# Substitutions in an antibody Fv against RraB

The target was the ribonuclease E inhibitor RraB from Pseudoalteromonas: MMEEFPNDDDGRTLKELAQYGIKTGSKIDIEFYCYAKDLTTAKSICDEKFVSDNYETDIFENEEADSSLESISVYFKKNVILNYENVINEQLELNRILSEFGTKCDGWGALIDSPNS

The starting Fv, with heavy (HC) and light (LC) chains each numbered sequentially: VH: QVQLQESGPGLVKPSETLSLTCSISGVSVSDVLLSWIRQSPGKGLEWIGYIYNGETTNYNPSLKSRLTISVDTSKNQFSLKITSVTAADTAVYYCASTAGGITRLLVYWGQGTPVTVSS VL: EIVLTQSPATLSVSPGGRASLSCRASQSIENFLSWYQQKPGQAPRLVIYGARFRATDISPRFSGSRSGTDFNLTISRMQSGDFAVYFCQQSYDSAWTFGQGTKLEIK

A model of the two together, with the target as the first chain:
Amino acid sequence: MMEEFPNDDDGRTLKELAQYGIKTGSKIDIEFYCYAKDLTTAKSICDEKFVSDNYETDIFENEEADSSLESISVYFKKNVILNYENVINEQLELNRILSEFGTKCDGWGALIDSPNS
Amino acid sequence: QVQLQESGPGLVKPSETLSLTCSISGVSVSDVLLSWIRQSPGKGLEWIGYIYNGETTNYNPSLKSRLTISVDTSKNQFSLKITSVTAADTAVYYCASTAGGITRLLVYWGQGTPVTVSS
Amino acid sequence: EIVLTQSPATLSVSPGGRASLSCRASQSIENFLSWYQQKPGQAPRLVIYGARFRATDISPRFSGSRSGTDFNLTISRMQSGDFAVYFCQQSYDSAWTFGQGTKLEIK
């Protein structure tokens, strides 16, 4: 592991992924997420033109959430060239839209194949 | 798409050598990490060993003295030999691989092949 | 040898319920912990890697976490396809090990 990563949450995530061989420069699916206050808001986020044009989205209703702010999750999947700049820029662009809905990106991860036999 | 398939005898006599082959399609044996894993009836999974990029092997220390993992690049296969088998080697044997340049993580698995060690 | 101790051995949960499965490592393994699902007659299937990252097409109902050497897999809103045996596996050093499994069954 020879890559240097910024000392923030996104840099730490990149470091963890690199330890599995998922290196900067890889073209890979990543998934960002946020919490929506209710299902109507989640659907409105997914219907935003910028969102629907750039991401595959999914909505998950968490019945066991501790607060209403975490009862609905929205996921945004996109294939990217994995590096710090791209991850930051994708979150900045999403947050411009999400701020209109009272929310923001709360994290992300890389998706690795899991074939079902 | 990457696919793995185990083959070999289902019955092996005690003290003889267990020999299995895994055929791979969708990726070259030289480009991935390939591993053997076994599962005893009613028990958990046991990692046997791996070969990385067709060259570097690592073996489970408890089995190392009896193991050979090798690759045949012309057939795109890798194999397992365990010498001097006993009833403790009875298990379902799986081959598995990583995806692309990913390490430490077994993504693609064969369907498994049962091997019984019995007189 | 790094030992992974899973608990409980069997966990009964009603459909729609929530399951929490534990895996404890005998020493630090950082985040090199993966979770596999296995149904009868099938090979294991990767669910979570790096303690917390979901594999592709794994429902967000599956969530992984770490506190020191204690790792958890949580499955929310249990569906019929989630009842299976779950194994944790460490790949911290060159001698990989698996936990003994937790059977998740219908209550």

All structures and binding changes here were computer predictions rather than measurements.

## Trial 1: HC valine 107 to phenylalanine

HC Val107, in CDR-H3, rested against target Asp113. With phenylalanine there, predicted binding was essentially unchanged, and the starting design remained the parent. The ring also reached target Ile112, but LC Arg45 lost its contacts with target Ser114 and Asn116, perhaps cancelling the gain.

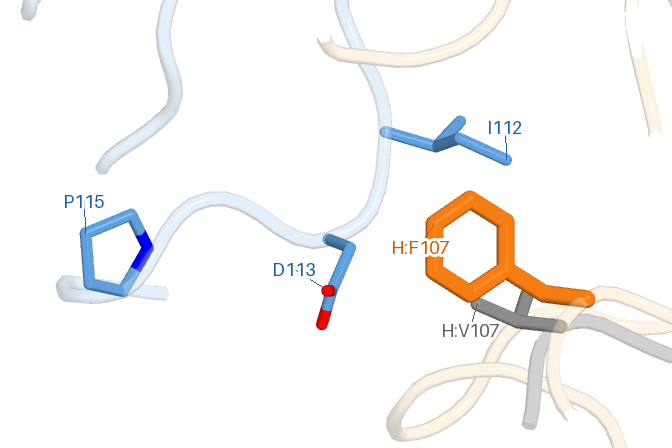
HC valine 107 to phenylalanine near target Ile112, Asp113 and Pro115, with the old side chain gray, the new one orange and target residues blue. In every panel, a dashed line is a polar contact in that particular model; the discussion ignores those that don't recur across predictions.

## Trial 2: HC leucine 105 to glutamate

HC Leu105, also in CDR-H3, packed against target Tyr20. Glutamate reduced predicted binding sharply. It hydrogen-bonded to Tyr20 and touched Ile112, but HC Thr103 and HC Arg104 each lost a hydrogen bond to the target backbone. A charge between these largely hydrophobic side chains probably unsettled the loop.

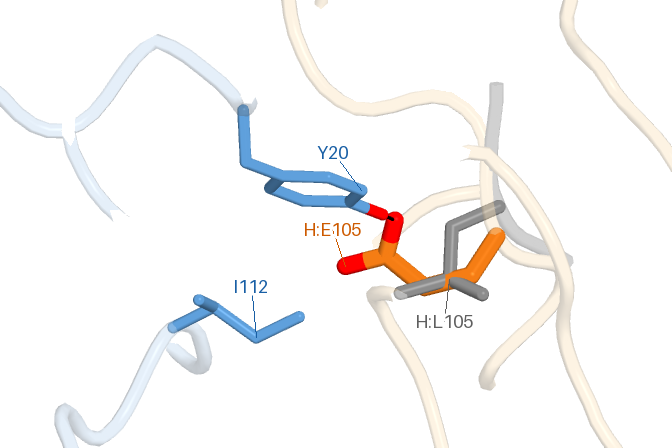
HC leucine 105 to glutamate beside target Tyr20 and Ile112, with the old binder superimposed on the new pose.

## Trial 3: HC tyrosine 108 to arginine and LC serine 91 to phenylalanine

HC Tyr108 hydrogen-bonded to target Asp113 and lay against it and Pro115, while LC Ser91, in CDR-L3, only grazed target Tyr20. Predicted binding was greatly reduced by the pair. The arginine formed a salt bridge with Asp113 and the phenylalanine met Tyr20, but the Pro115 packing disappeared, as did both hydrogen bonds from HC Thr103 to Tyr20. Either the missing tyrosine ring or crowding around Tyr20 could have been responsible.

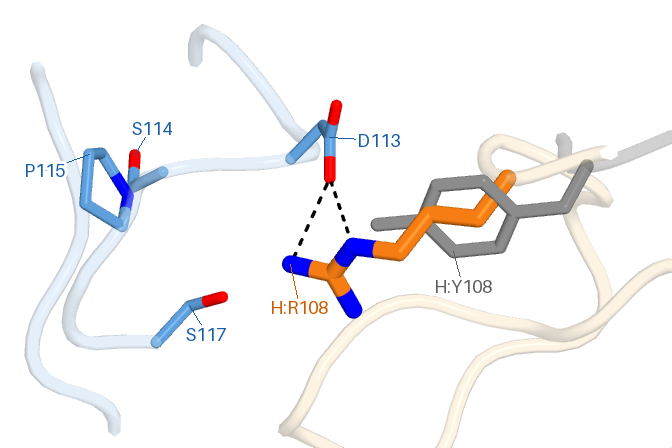
HC tyrosine 108 to arginine near target Asp113, Ser114 and Pro115.

## Trial 4: HC isoleucine 102 to tyrosine

HC Ile102, in CDR-H3, touched target Ile22 and Ile112. The substitution to tyrosine reduced predicted binding. Both contacts survived, but HC Val107 came away from target Asp113 and LC Arg45 lost a hydrogen bond to Ser114, suggesting that the bulkier ring displaced other parts of the interface.

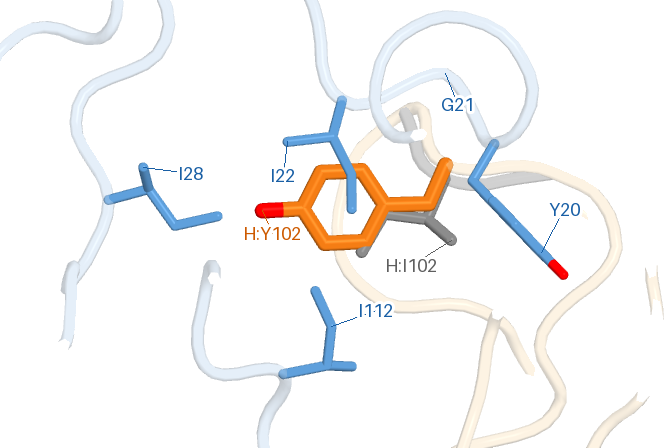
HC isoleucine 102 to tyrosine near target Tyr20, Ile22 and Ile112.

## Trial 5: LC glycine 50 to leucine

LC Gly50, in CDR-L2, hydrogen-bonded through its backbone to target Tyr20. Leucine left predicted binding reduced. It packed against target Glu16 and Tyr20, but the hydrogen bond was gone, and LC Tyr49 and LC Phe53 both lost Leu17. The added side chain likely held the loop away from the target helix.

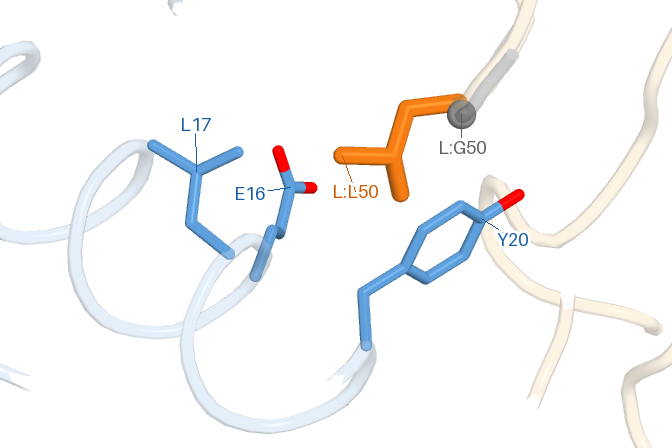
LC glycine 50 to leucine beside target Glu16, Leu17 and Tyr20.

## Trial 6: LC serine 34 to glycine and LC tyrosine 49 to isoleucine

LC Ser34, in CDR-L1, brushed target Tyr20. The framework residue LC Tyr49 contacted target Leu17, Tyr20, Ile22 and Ile112 and hydrogen-bonded to the Ala110 backbone. Together the substitutions greatly reduced predicted binding. Glycine made no lasting contact, and isoleucine kept only Tyr20 and Ile112. Losing the tyrosine's reach and hydroxyl was a plausible cause, though this trial did not separate the two changes.

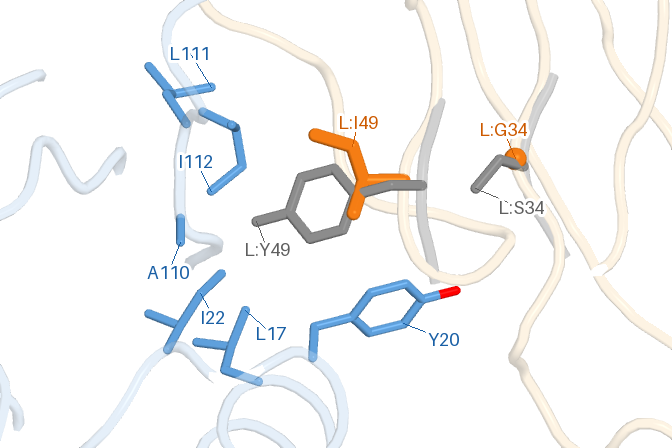
LC tyrosine 49 to isoleucine and LC serine 34 to glycine, with target Leu17, Tyr20, Ile22, Ala110 and Ile112.

## Trial 7: LC tyrosine 49 to histidine

LC Tyr49, which bridged the target helix and the Ala110–Ile112 segment, was next changed on its own. Predicted binding was again much reduced, and the modelled pose was too uncertain to assign contacts. Histidine is aromatic but shorter and more polar, so the site apparently needed a long ring that could both cover hydrophobic surface and reach the backbone.

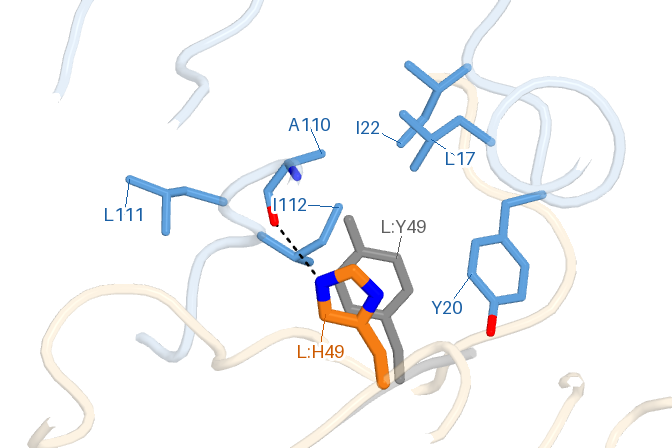
LC tyrosine 49 to histidine, with target Leu17, Tyr20, Ile22, Ala110 and Ile112.

## Trial 8: HC isoleucine 102 to valine and LC phenylalanine 32 to leucine

HC Ile102 lay against target Ile22 and Ile112, and LC Phe32, in CDR-L1, against target Gln19 and Tyr20. Predicted binding improved, and this double variant became the parent. Valine kept only Ile112, while leucine kept both partners. New hydrogen bonds joined LC Glu30 to target Gln19 and LC Arg77 to the target Glu61 backbone. Smaller side chains may have let the surfaces settle together, but neither substitution was tested alone.

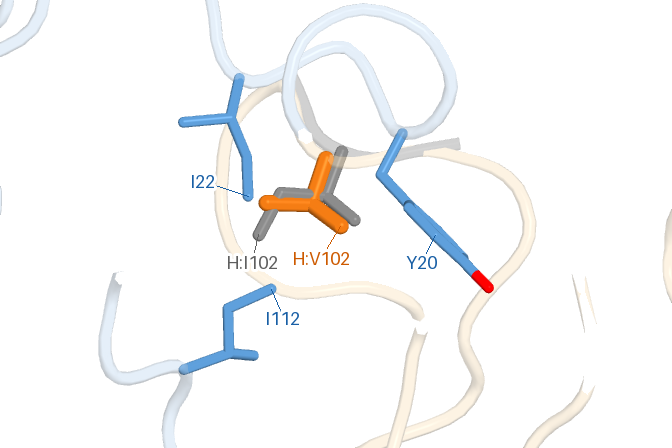
HC isoleucine 102 to valine near target Tyr20, Ile22 and Ile112.

## Trial 9: LC phenylalanine 53 to asparagine

LC Phe53, in CDR-L2, covered target Thr13, Glu16, Leu17 and Gly109. Asparagine brought a large reduction in predicted binding. It made only glancing contact with Glu16, and HC Tyr108 lost target Asp113. Contacts gained elsewhere did not compensate, presumably because a small amide could not replace a broad nonpolar face.

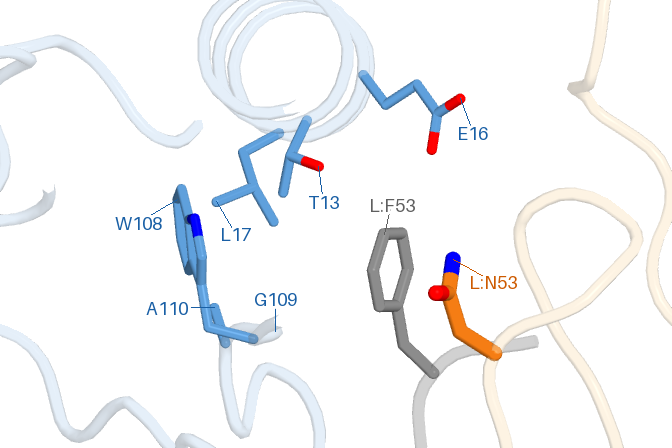
LC phenylalanine 53 to asparagine near target Thr13, Glu16, Leu17 and Gly109.

## Trial 10: HC valine 107 to glutamine

In the parent, HC Val107 still touched target Asp113. Glutamine improved predicted binding and was carried forward. It packed against target Ile112 and hydrogen-bonded to the Asp113 backbone, while HC Thr103 traded one hydrogen bond to Tyr20 for packing. Phenylalanine had also reached Ile112, without benefit in the earlier parent, so the amide's hydrogen bond was the likelier advantage.

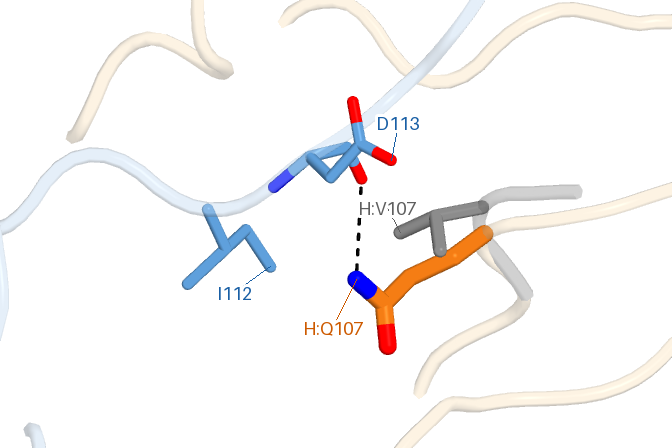
HC valine 107 to glutamine beside target Ile112 and Asp113.

## Trial 11: HC alanine 99 to glutamine

HC Ala99, in CDR-H3, had no consistent target contact. Predicted binding was about the same with glutamine, and the parent stood. The amide hydrogen-bonded to the target Asp113 backbone, but HC Leu105 lost Ile112, so the effects may have offset each other.

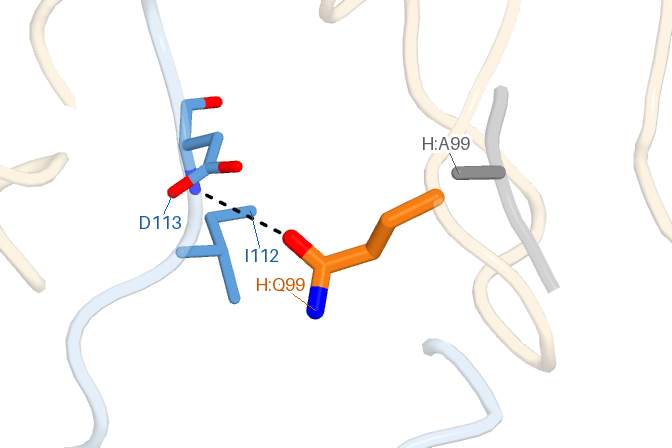
HC alanine 99 to glutamine near target Ile112 and Asp113.

## Trial 12: LC threonine 56 to lysine

LC Thr56, in CDR-L2, made two hydrogen bonds to the target Ile112 backbone, one from its own backbone. With lysine, predicted binding was improved, giving a new parent. The bond between backbones persisted, and the long side chain ran along target Leu111 to form a salt bridge with Asp29. These gains apparently outweighed losing the hydroxyl's bond and the packing of LC Arg18 against target Glu64.

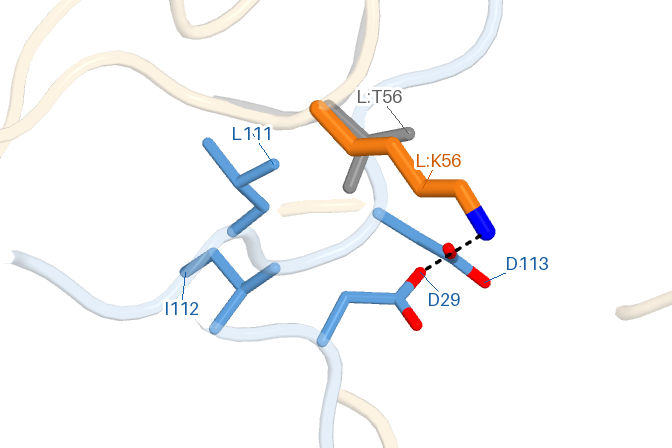
LC threonine 56 to lysine near target Asp29, Leu111 and Ile112.

## Trial 13: HC tyrosine 108 to glycine

HC Tyr108 still hydrogen-bonded to target Asp113 and packed against it and Pro115. Removing its side chain reduced predicted binding. Glycine scarcely reached Pro115 and lost Asp113 altogether, suggesting that the ring and hydroxyl supported this edge of the interface.

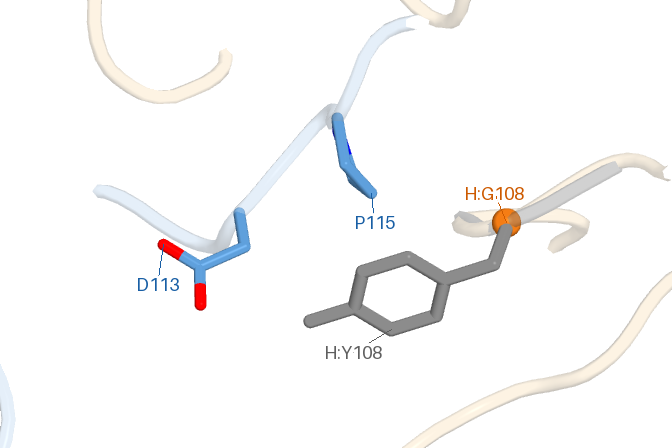
HC tyrosine 108 to glycine beside target Asp113 and Pro115.

## Trial 14: HC threonine 103 to arginine

HC Thr103, in CDR-H3, leaned on target Tyr20, their backbones joined by a hydrogen bond. Arginine left predicted binding effectively unchanged and was not kept. Both contacts remained and no salt bridge appeared, so this position probably worked mainly through its backbone.

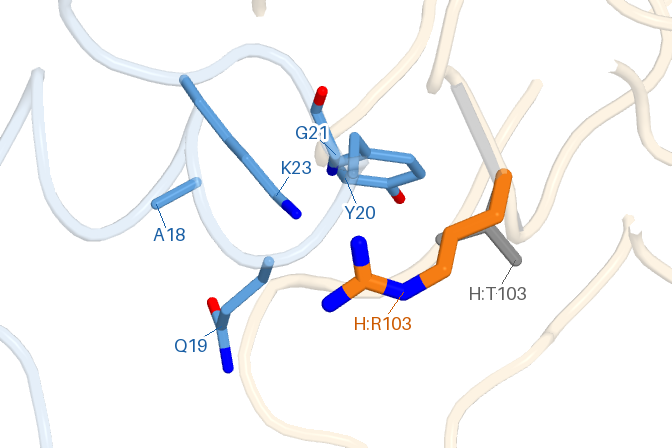
HC threonine 103 to arginine near target Gln19, Tyr20 and Lys23.

## The final design

The best design came from trial 12 and carried HC Val102, HC Gln107, LC Leu32 and LC Lys56. Its predicted binding was greatly improved over the start, and its interface was modelled with confidence.

Its sequence was: VH: QVQLQESGPGLVKPSETLSLTCSISGVSVSDVLLSWIRQSPGKGLEWIGYIYNGETTNYNPSLKSRLTISVDTSKNQFSLKITSVTAADTAVYYCASTAGGVTRLLQYWGQGTPVTVSS VL: EIVLTQSPATLSVSPGGRASLSCRASQSIENLLSWYQQKPGQAPRLVIYGARFRAKDISPRFSGSRSGTDFNLTISRMQSGDFAVYFCQQSYDSAWTFGQGTKLEIK

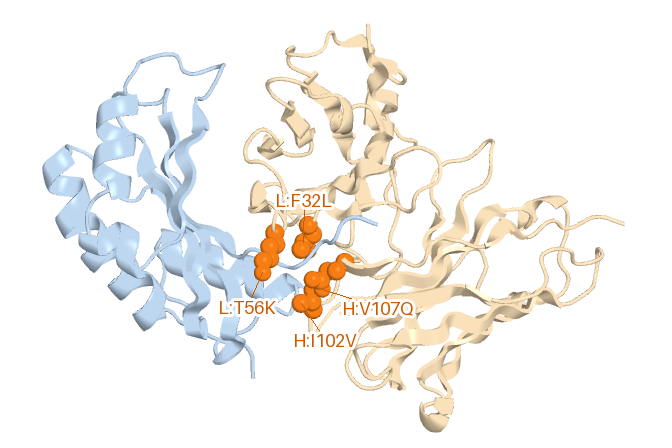
The final complex, with the target pale blue, the binder pale orange and the substituted side chains as orange spheres.

## What the predictions favored

The interface centered on the target helix bearing Leu17 and Tyr20 and the segment from Gly109 to Pro115. There the predictions favored aromatic rings at LC Tyr49, LC Phe53 and HC Tyr108, a hydrophobic HC Leu105, and glycine at LC 50 for a close approach. Modest aliphatic side chains at HC 102 and LC 32 were favored as a pair. Polar groups helped where they added to existing packing or backbone bonds: an amide at HC 107 for the target Asp113 backbone, and a long cation at LC 56 for target Asp29.

The changes to avoid were shrinking those rings, placing an acid at HC 105, and adding bulk at LC 50 or HC 102. A new hydrogen bond or salt bridge did not ensure better predicted binding when established contacts were lost with it.